Side-chain substitutions in an antibody Fv directed at a Nitrospira cupin

The starting design was an antibody Fv modelled against a cupin type-2 domain-containing protein from Nitrospira, with its light chain (LC) on the target's strands and its heavy chain (HC) against neighbouring loops. All structures and effects described here are model-based predictions, and none has been tested by experiment.

Target sequence: MRDSVATFTEASPMAVFDVGAQLESVRLQDPAQAEKDRTVILLKTESLRLIFRSFSEGASLPTHKAPGPITVQVLDGQIEFTAGTRTTPVRKGEVLALESGVPHSVKALSDSAILITVAVRPESS

Starting design: VH: EVKLVESGGDLVKPGGSLKLSCAASGFTFSSNSMSWVRQTPDKRLEWVATIYSRGGYTYYPDSVKGRFTISRDNAKNTLYLQIDSLKSEDTAIYFCARDPSGLAMDYWGQGTSVTVSS VL: DIVMTQSPATLSVTPGDRVSLSCRASQTIFKFLHWYQQKSHESPRLLIKFADTLESGIPSRFSGSGSGSDFTLSINSVEPEDVGVYYCQNDLDDYWTFGGGTKLEIK

Backbone model:
Amino acid sequence: MRDSVATFTEASPMAVFDVGAQLESVRLQDPAQAEKDRTVILLKTESLRLIFRSFSEGASLPTHKAPGPITVQVLDGQIEFTAGTRTTPVRKGEVLALESGVPHSVKALSDSAILITVAVRPESS
Amino acid sequence: EVKLVESGGDLVKPGGSLKLSCAASGFTFSSNSMSWVRQTPDKRLEWVATIYSRGGYTYYPDSVKGRFTISRDNAKNTLYLQIDSLKSEDTAIYFCARDPSGLAMDYWGQGTSVTVSS
Amino acid sequence: DIVMTQSPATLSVTPGDRVSLSCRASQTIFKFLHWYQQKSHESPRLLIKFADTLESGIPSRFSGSGSGSDFTLSINSVEPEDVGVYYCQNDLDDYWTFGGGTKLEIK
């Protein structure tokens, strides 16, 4: 069951996310189901996004840019991350960080799940 | 019960100025981020300004940056848009919209019409 | 800027038809995509947020799907009241962009 995308309010300045439950949900699905390639937005605020993404082996996120610096934490499996001319594997327990504006792509080397954090910078002055 | 009522739209000459207002009721105004979105005569929608619920943070697209100023008065439950150095391409219906906690624009007002004509 | 492209520009249907409206983003926006409906002489109304979450009060005949760069708004049995223009909106970054709209009409 999908809950609403979280955000911060003055009364609720903290949120806790059970990414283990997200991962377990993917593992308990029929392997032939499309939910193996699942995207869940956990948090959206003015400055922060938190995204859970699962992949079947060989699935990818094609080349794109983020609106700010990102981290990619591998929760399960292994991915291949490409940024510019550099391509590197990233496996369970590892976290990749990438600066704003760098084009990048992801390819799952096995059935995988990642947690993406996007820091979004307001253009305020 | 939620209500957003825009006003202040008018026929103005290029280079002129206008201040739009959006009166809010039926919700806690101070807890909501607010935005202005305009609809040009060709029916395209264009975002033009956002102000966060706590104030102090505003942002704009490049097409209006430096000419448009969003502000709010939480005591009066009113959102404002100051539009300066008006150009013919600013001709549009201007909607205010609430954006609870920055998630999505879940309620839009009826709009106020701005025509810039030489 | 992330460009949102909607197709078709106009869709003429018979009441009871199942229809799909397409929205494509110029890069992945994950599920940071909202759908709006605008009926004649009205303001836009939020239908679907985050690609697939139906807004409260919206009839269940409306649904959204897609992730990444390709999104679909579906109406499983069109009613005459559904006539209007449907817009998608990118919400990934602070530079919000809308598609050009799909006009739905009854033939």
């Amino acid at each position: 069951m999908r809950d609403s995308v979280a955000t911060f309010t003055e009364a609720s300045p903290m949120a806790v996310f059970d990414v283990g439950a997200q991962l377990e949900s993917v593992r308990l699905q029929d392997p032939a189901q499309a939910e193996k390639d699942r995207t869940v937005i956990l948090l959206k605020t003015e400055s922060l996004r938190l995204i859970f993404r699962s992949f079947s082996e060989g699935a990818s996120l094609p080349t794109h840019k983020a609106p700010g610096p990102i981290t990619v934490q591998v929760l399960d499996g292994q991915i291949e991350f490409t940024a510019g001319t550099r391509t590197t594997p990233v496996r369970k327990g590892e976290v990749l960080a990438l600066e704003s504006g760098v084009p990048h792509s992801v390819k799952a080397l096995s059935d995988s799940a990642i947690l993406i954090t996007v820091a979004v910078r307001p253009e305020s002055s | 019960e939620v209500k957003l009522v825009e006003s202040g739209g008018d026929l103005v000459k290029p280079g002129g100025s206008l201040k739009l207002s959006c009166a809010a009721s039926g919700f806690t105004f101070s807890s909501n981020s607010m935005s202005w979105v305009r609809q040009t005569p060709d029916k395209r929608l264009e975002w033009v300004a956002t102000i966060y619920s706590r104030g102090g943070y505003t942002y704009y697209p490049d097409s209006v940056k430096g000419r448009f100023t969003i502000s709010r008065d939480n005591a009066k439950n009113t959102l404002y848009l100051q539009i300066d150095s008006l150009k013919s391409e600013d001709t549009a219906i201007y909607f205010c919209a609430r954006d609870p906690s920055g998630l999505a624009m879940d309620y839009w007002g009826q709009g106020t019409s701005v025509t810039v004509s030489s | 800027d992330i460009v949102m492209t909607q197709s078709p520009a106009t869709l003429s249907v018979t009441p009871g038809d199942r229809v799909s409206l397409s929205c494509r983003a110029s890069q992945t926006i994950f599920k940071f995509l909202h759908w709006y409906q605008q009926k004649s002489h009205e303001s836009p109304r939020l239908l679907i947020k985050f690609a697939d979450t139906l807004e409260s009060g919206i009839p269940s005949r409306f649904s959204g799907s897609g992730s990444g760069s390709d999104f679909t708004l579906s109406i499983n049995s069109v009613e005459p009241e559904d006539v209007g223009v449907y817009y998608c909106q990118n919400d990934l970054d602070d530079y919000w962009t809308f598609g050009g709209g799909t006009k739905l009409e009854i033939k």

Residues are numbered sequentially along each chain, not by an antibody numbering scheme, and those without an HC or LC label belong to the target. LC Phe30, LC Phe32 and LC Phe50 covered a largely hydrophobic surface that included Val5, Ile41, Ile51, Leu61 and Ile116. Nearby, LC Gln27 and LC Thr28 met His64, LC Lys31 met Thr39, and LC Asp91 formed a salt bridge with Lys44. HC CDR3 lay against Val5, Thr7 and Lys44, while HC Tyr52 rested on Glu46 and the framework residue HC Lys65 paired with Glu123. Each new design was made from, and compared with, the best obtained up to that point, called the incumbent.

The first design carried LC F50Y, in CDR2, and its predicted binding was essentially unchanged. Tyrosine lay against Val5, Ile41 and Lys44 just as phenylalanine had. The ring that the two residues share apparently did the work, and the added hydroxyl brought no evident gain or cost. The starting design remained the incumbent.

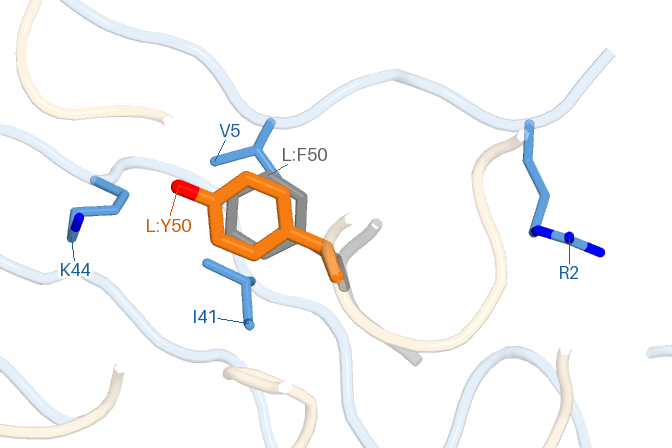
LC F50Y beside Arg2, Val5, Ile41 and Lys44, with the old side chain in gray, the new one in orange and target residues in blue. Each close-up shows one of several predicted models, with close polar atoms joined by dashes; the text counts only contacts that most of the models share.

LC F30A, in CDR1, was predicted to impair binding severely. The phenyl ring had nestled among Thr39, Ile51, Leu61 and Ile116, and without it the Fv could not be placed reliably on the target. A methyl group cannot fill the space of a ring, so the likely cause was the loss of a hydrophobic anchor. Phenylalanine was retained.

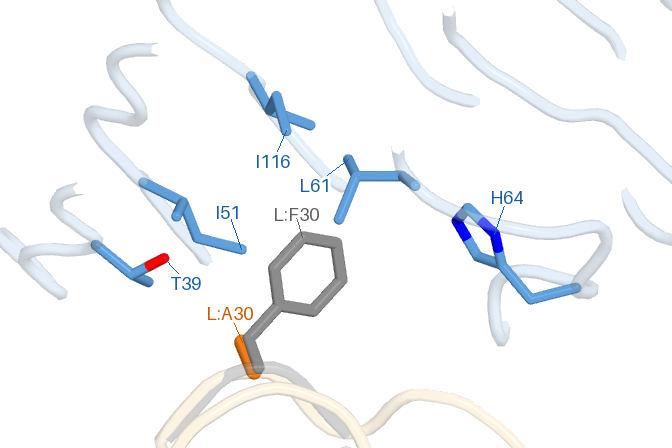
LC F30A, overlaid on the earlier design's pose, with Thr39, Ile51, Leu61, His64 and Ile116.

The design with the neighbouring substitution LC K31D scored far below the incumbent. Lysine had lain along Thr39 and Ile41 and formed a hydrogen bond to the Thr39 backbone. Aspartate still touched both residues, but the bond was gone. A short carboxylate cannot replace an amino group as a donor to a backbone carbonyl, and it may also have been poorly accommodated beside the nonpolar Ile41. The substitution was discarded.

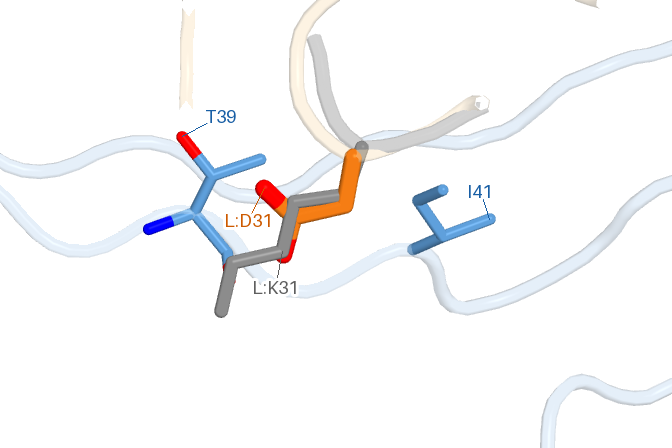
LC K31D with Thr39 and Ile41.

In HC CDR3, L103P was predicted to be neutral. Leucine had touched Val5 and Thr7, whereas proline reached only Thr7. This suggested that the contact with Val5 was dispensable and that the loop could accept proline's restricted backbone. With nothing gained, leucine stayed.

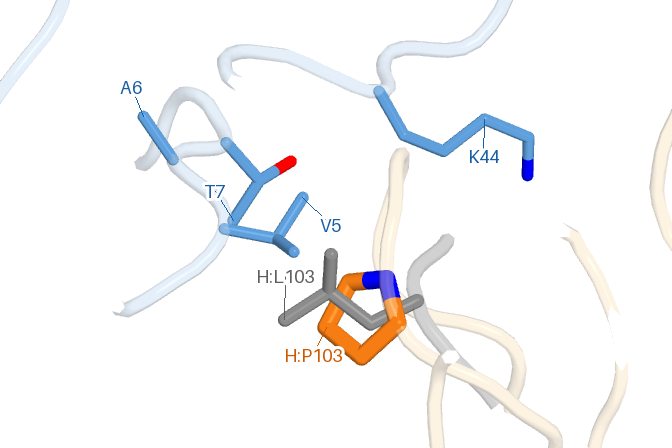
HC L103P with Val5, Ala6, Thr7 and Lys44.

With LC T28S, in CDR1, predicted binding was sharply reduced. Threonine had rested against His64, and the serine design yielded no dependable model of the complex. Serine keeps the hydroxyl but lacks the methyl group, which may have supplied packing or helped to shape the loop. That single contact did not fully explain so large an effect. The incumbent stood.

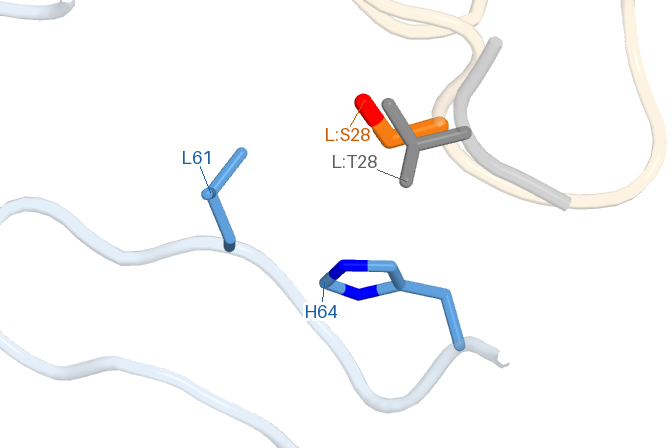
LC T28S with Leu61 and His64.

LC D91W, in CDR3, was predicted to be strongly deleterious. Aspartate had been the charged partner of Lys44, and with tryptophan in its place the binding orientation became uncertain. The substitution both removed a negative charge and introduced a bulky ring, so either the lost salt bridge or crowding could have been responsible. It was not carried forward.

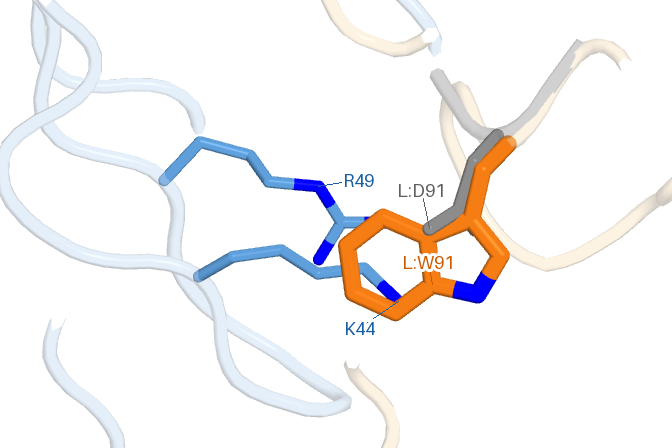
LC D91W, superimposed on the earlier design's pose, with Lys44 and Arg49.

A return to LC CDR1 with T28H left predicted binding about the same. Histidine gave up threonine's contact with His64 and settled against Leu61 and Pro62 instead. Taken with the serine result, this suggested that the position needed enough side chain to pack against the target, but neither a hydroxyl nor one particular partner. Threonine was kept.

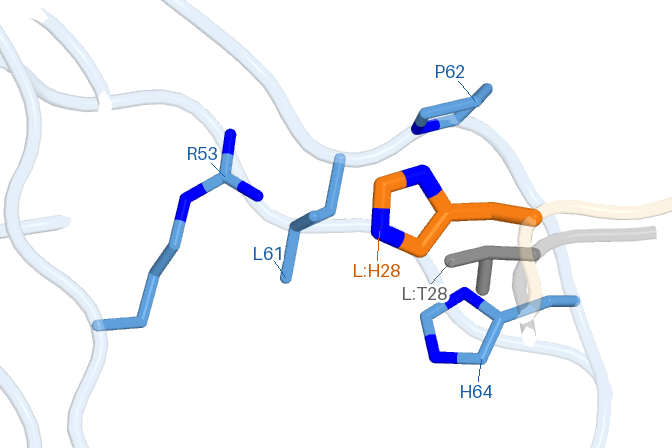
LC T28H with Arg53, Leu61, Pro62 and His64.

HC S31D, in CDR1, was predicted to improve binding. Serine had made no consistent contact with the target, and aspartate lay close to Glu10. Two nearby carboxylates would ordinarily repel, so the contacts did not account for the gain. An indirect effect on the loop was possible, but nothing established it. This design became the incumbent.

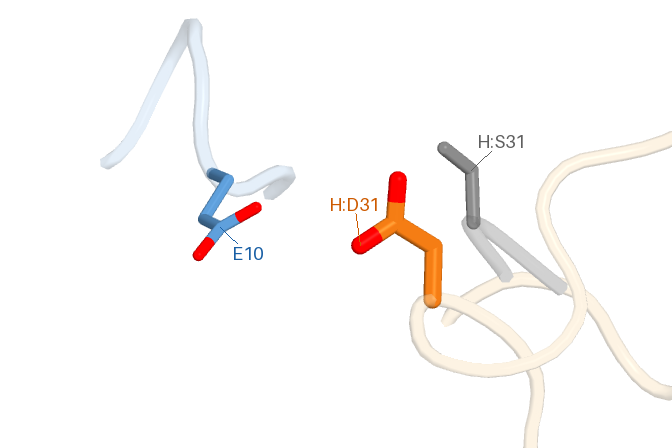
HC S31D with Glu10.

On that background, LC F50K was predicted to bind much worse. Where the ring had covered Val5, Ile41 and Lys44, lysine only grazed the first two. The heavy chain's contacts shifted as well: HC Ser33 lost a hydrogen bond to Glu46, HC Ser101 lost its backbone bond to Thr7, and HC Tyr52 left Pro122. New contacts of HC Arg54 with Phe8 and HC Tyr57 with Glu46 did not compensate. Since tyrosine had been tolerated here, the site appeared to prefer a flat aromatic surface to a flexible chain that brought positive charge near Lys44. Phenylalanine remained in place.

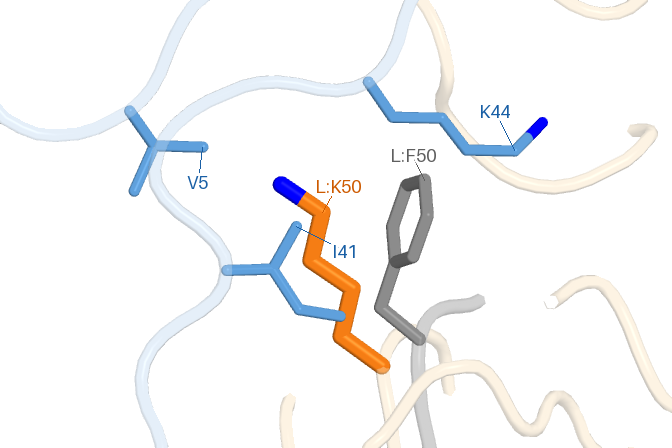
LC F50K with Val5, Ile41 and Lys44.

The design carrying HC Y59Q, in CDR2, scored above the incumbent. Tyrosine had leaned on Pro122, whereas glutamine made only glancing contact with Glu123. A smaller, flexible polar residue may have suited the target's polar C-terminal tail, although no new bond from glutamine explained the improvement. The substitution joined HC S31D in the new incumbent.

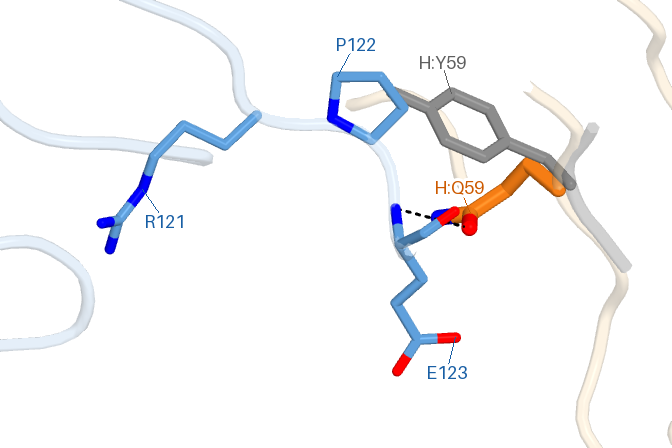
HC Y59Q with Arg121, Pro122 and Glu123.

At the adjacent position, HC T58V was predicted to have little effect on binding. Threonine had hydrogen bonded to Ser125, and valine, which has a similar shape but no hydroxyl, simply rested against it. A bond to the last residue of a chain is likely to be exposed and easily replaced by water, which could explain why its loss cost so little. The incumbent was unchanged.

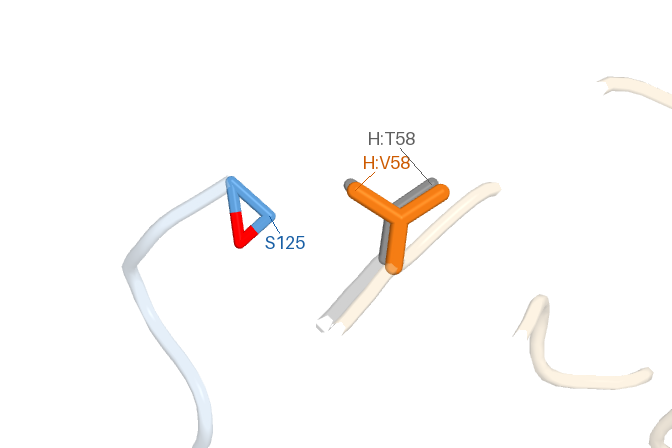
HC T58V with Ser125.

HC Y52F, also in CDR2, scored about level with the incumbent. Tyrosine had lain against Glu46 and Pro122, and phenylalanine kept the Glu46 contact while exchanging Pro122 for Arg121. The hydroxyl therefore seemed unnecessary, with either ring providing an adequate surface. Tyrosine was retained.

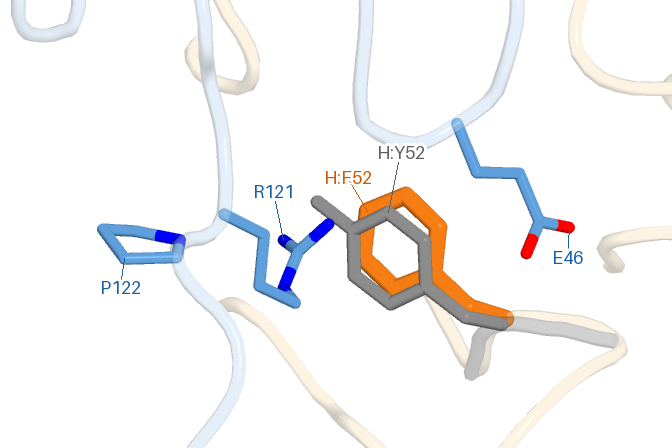
HC Y52F with Glu46, Arg121 and Pro122.

With LC L92W, in CDR3, predicted binding was improved. In the incumbent, leucine had only brushed Arg49, Lys65 and Pro67. Tryptophan packed against Ile51, Ala66, Pro67 and Val118 and hydrogen bonded to the backbone of Lys65, while its own backbone bonded to Arg49. The indole, a broad nonpolar ring with an NH donor, appeared to fill a hydrophobic recess that leucine had left partly empty. HC Leu103 lost its contact with Val5, which the proline design had already suggested was expendable. LC L92W was carried forward with the two HC substitutions.

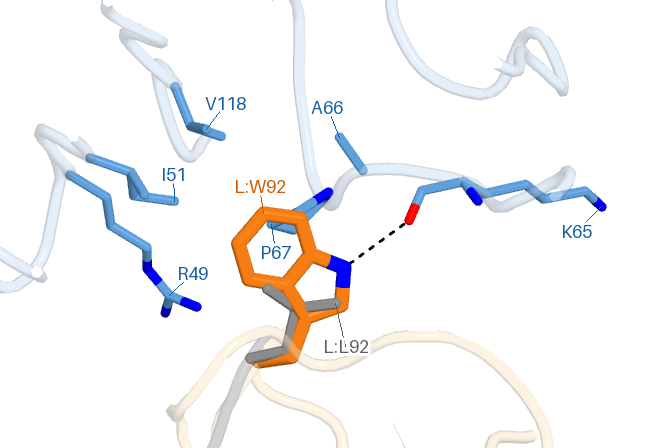
LC L92W with Arg49, Ile51, Lys65, Ala66, Pro67 and Val118.

Next to it, LC D91S was predicted to impair binding. Serine preserved the backbone hydrogen bond that aspartate made to Arg49 in the incumbent, but not the salt bridge with Lys44. LC Asp94 also lost its salt bridge with Arg49, and a new contact between HC Gln59 and Glu123 did not make up the difference. Because a small replacement and a large one had both been unfavorable, the negative charge itself probably mattered, with bulk perhaps adding to the heavier penalty for tryptophan. Aspartate stayed.

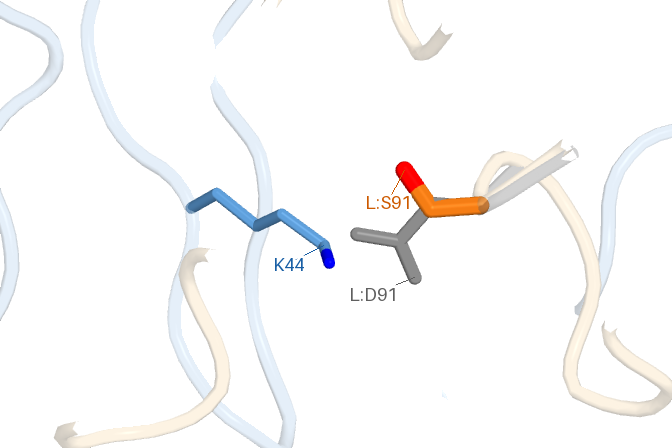
LC D91S with Lys44.

HC T58S, in CDR2, was predicted to be neutral. In this incumbent, threonine touched Ser125 and made a backbone-to-backbone hydrogen bond with Glu123, whereas serine retained only a faint contact with Glu123. As with valine, altering the contacts with the tail made little difference, suggesting that this position contributed little. The substitution was not adopted.

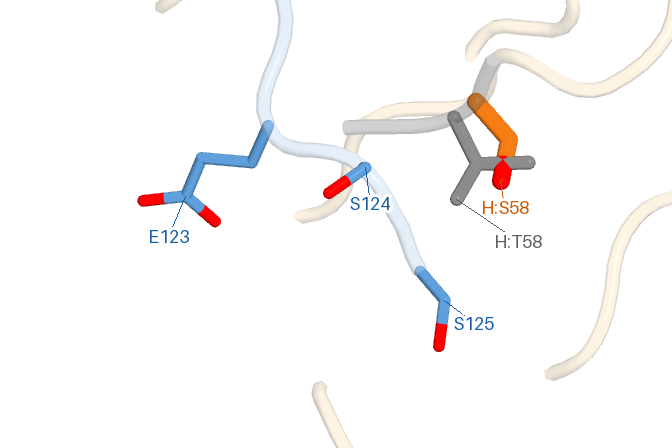
HC T58S with Glu123, Ser124 and Ser125.

The design with LC T28F, in CDR1, was predicted to bind about as well as the incumbent. Phenylalanine kept the His64 contact and extended to Leu61 and Pro62. Elsewhere, HC Leu103 regained Val5 and LC Lys31 bonded to the backbone of Lys36, but LC Trp92 lost Val118. The gains and the loss may have offset each other. Like histidine, phenylalanine showed that there was room for a ring here without any evident reward, and threonine was kept.

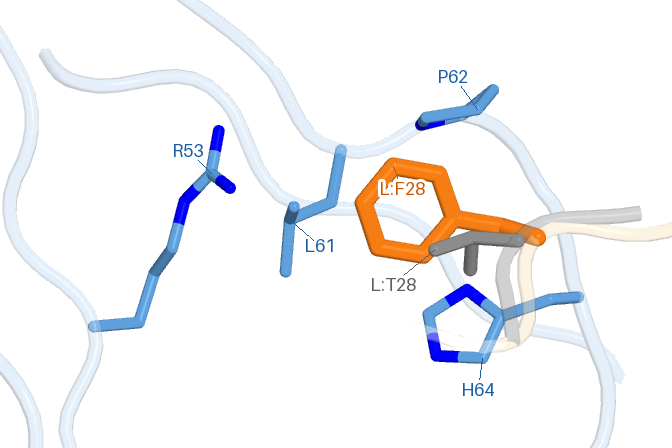
LC T28F with Arg53, Leu61, Pro62 and His64.

The best design overall thus combined HC S31D, HC Y59Q and LC L92W. It scored far above the starting design, and its interface was modelled with confidence.

Final design: VH: EVKLVESGGDLVKPGGSLKLSCAASGFTFSDNSMSWVRQTPDKRLEWVATIYSRGGYTQYPDSVKGRFTISRDNAKNTLYLQIDSLKSEDTAIYFCARDPSGLAMDYWGQGTSVTVSS VL: DIVMTQSPATLSVTPGDRVSLSCRASQTIFKFLHWYQQKSHESPRLLIKFADTLESGIPSRFSGSGSGSDFTLSINSVEPEDVGVYYCQNDWDDYWTFGGGTKLEIK

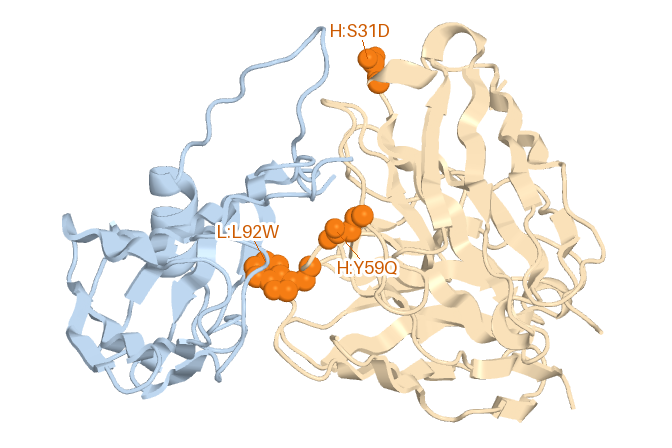
The whole final complex, with the target in pale blue, the binder in pale orange and the side chains that differ from the start as orange spheres.

For this target, the predictions favored an interface carried chiefly by aromatic LC side chains: phenylalanine at LC 30 against Ile51, Leu61 and Ile116, phenylalanine or tyrosine at LC 50 over Val5 and Ile41, and tryptophan at LC 92 between Ile51, Pro67 and Val118. Around these, they favored aspartate at LC 91 to pair with Lys44, lysine at LC 31 to reach the Thr39 backbone, and threonine or a ring at LC 28. LC Phe32 and the pairing of LC Asp94 with Arg49 also featured in the final interface, but neither position was varied. The HC positions examined were more forgiving: 52, 58 and 103 accepted the alternatives tried, while aspartate at 31 and glutamine at 59 were preferred for reasons the contacts left unclear. The changes to avoid, on these predictions, were shrinking LC 28 or LC 30, replacing the ring at LC 50 with a positive charge, reversing the charge at LC 31, and leaving Lys44 without its acidic partner.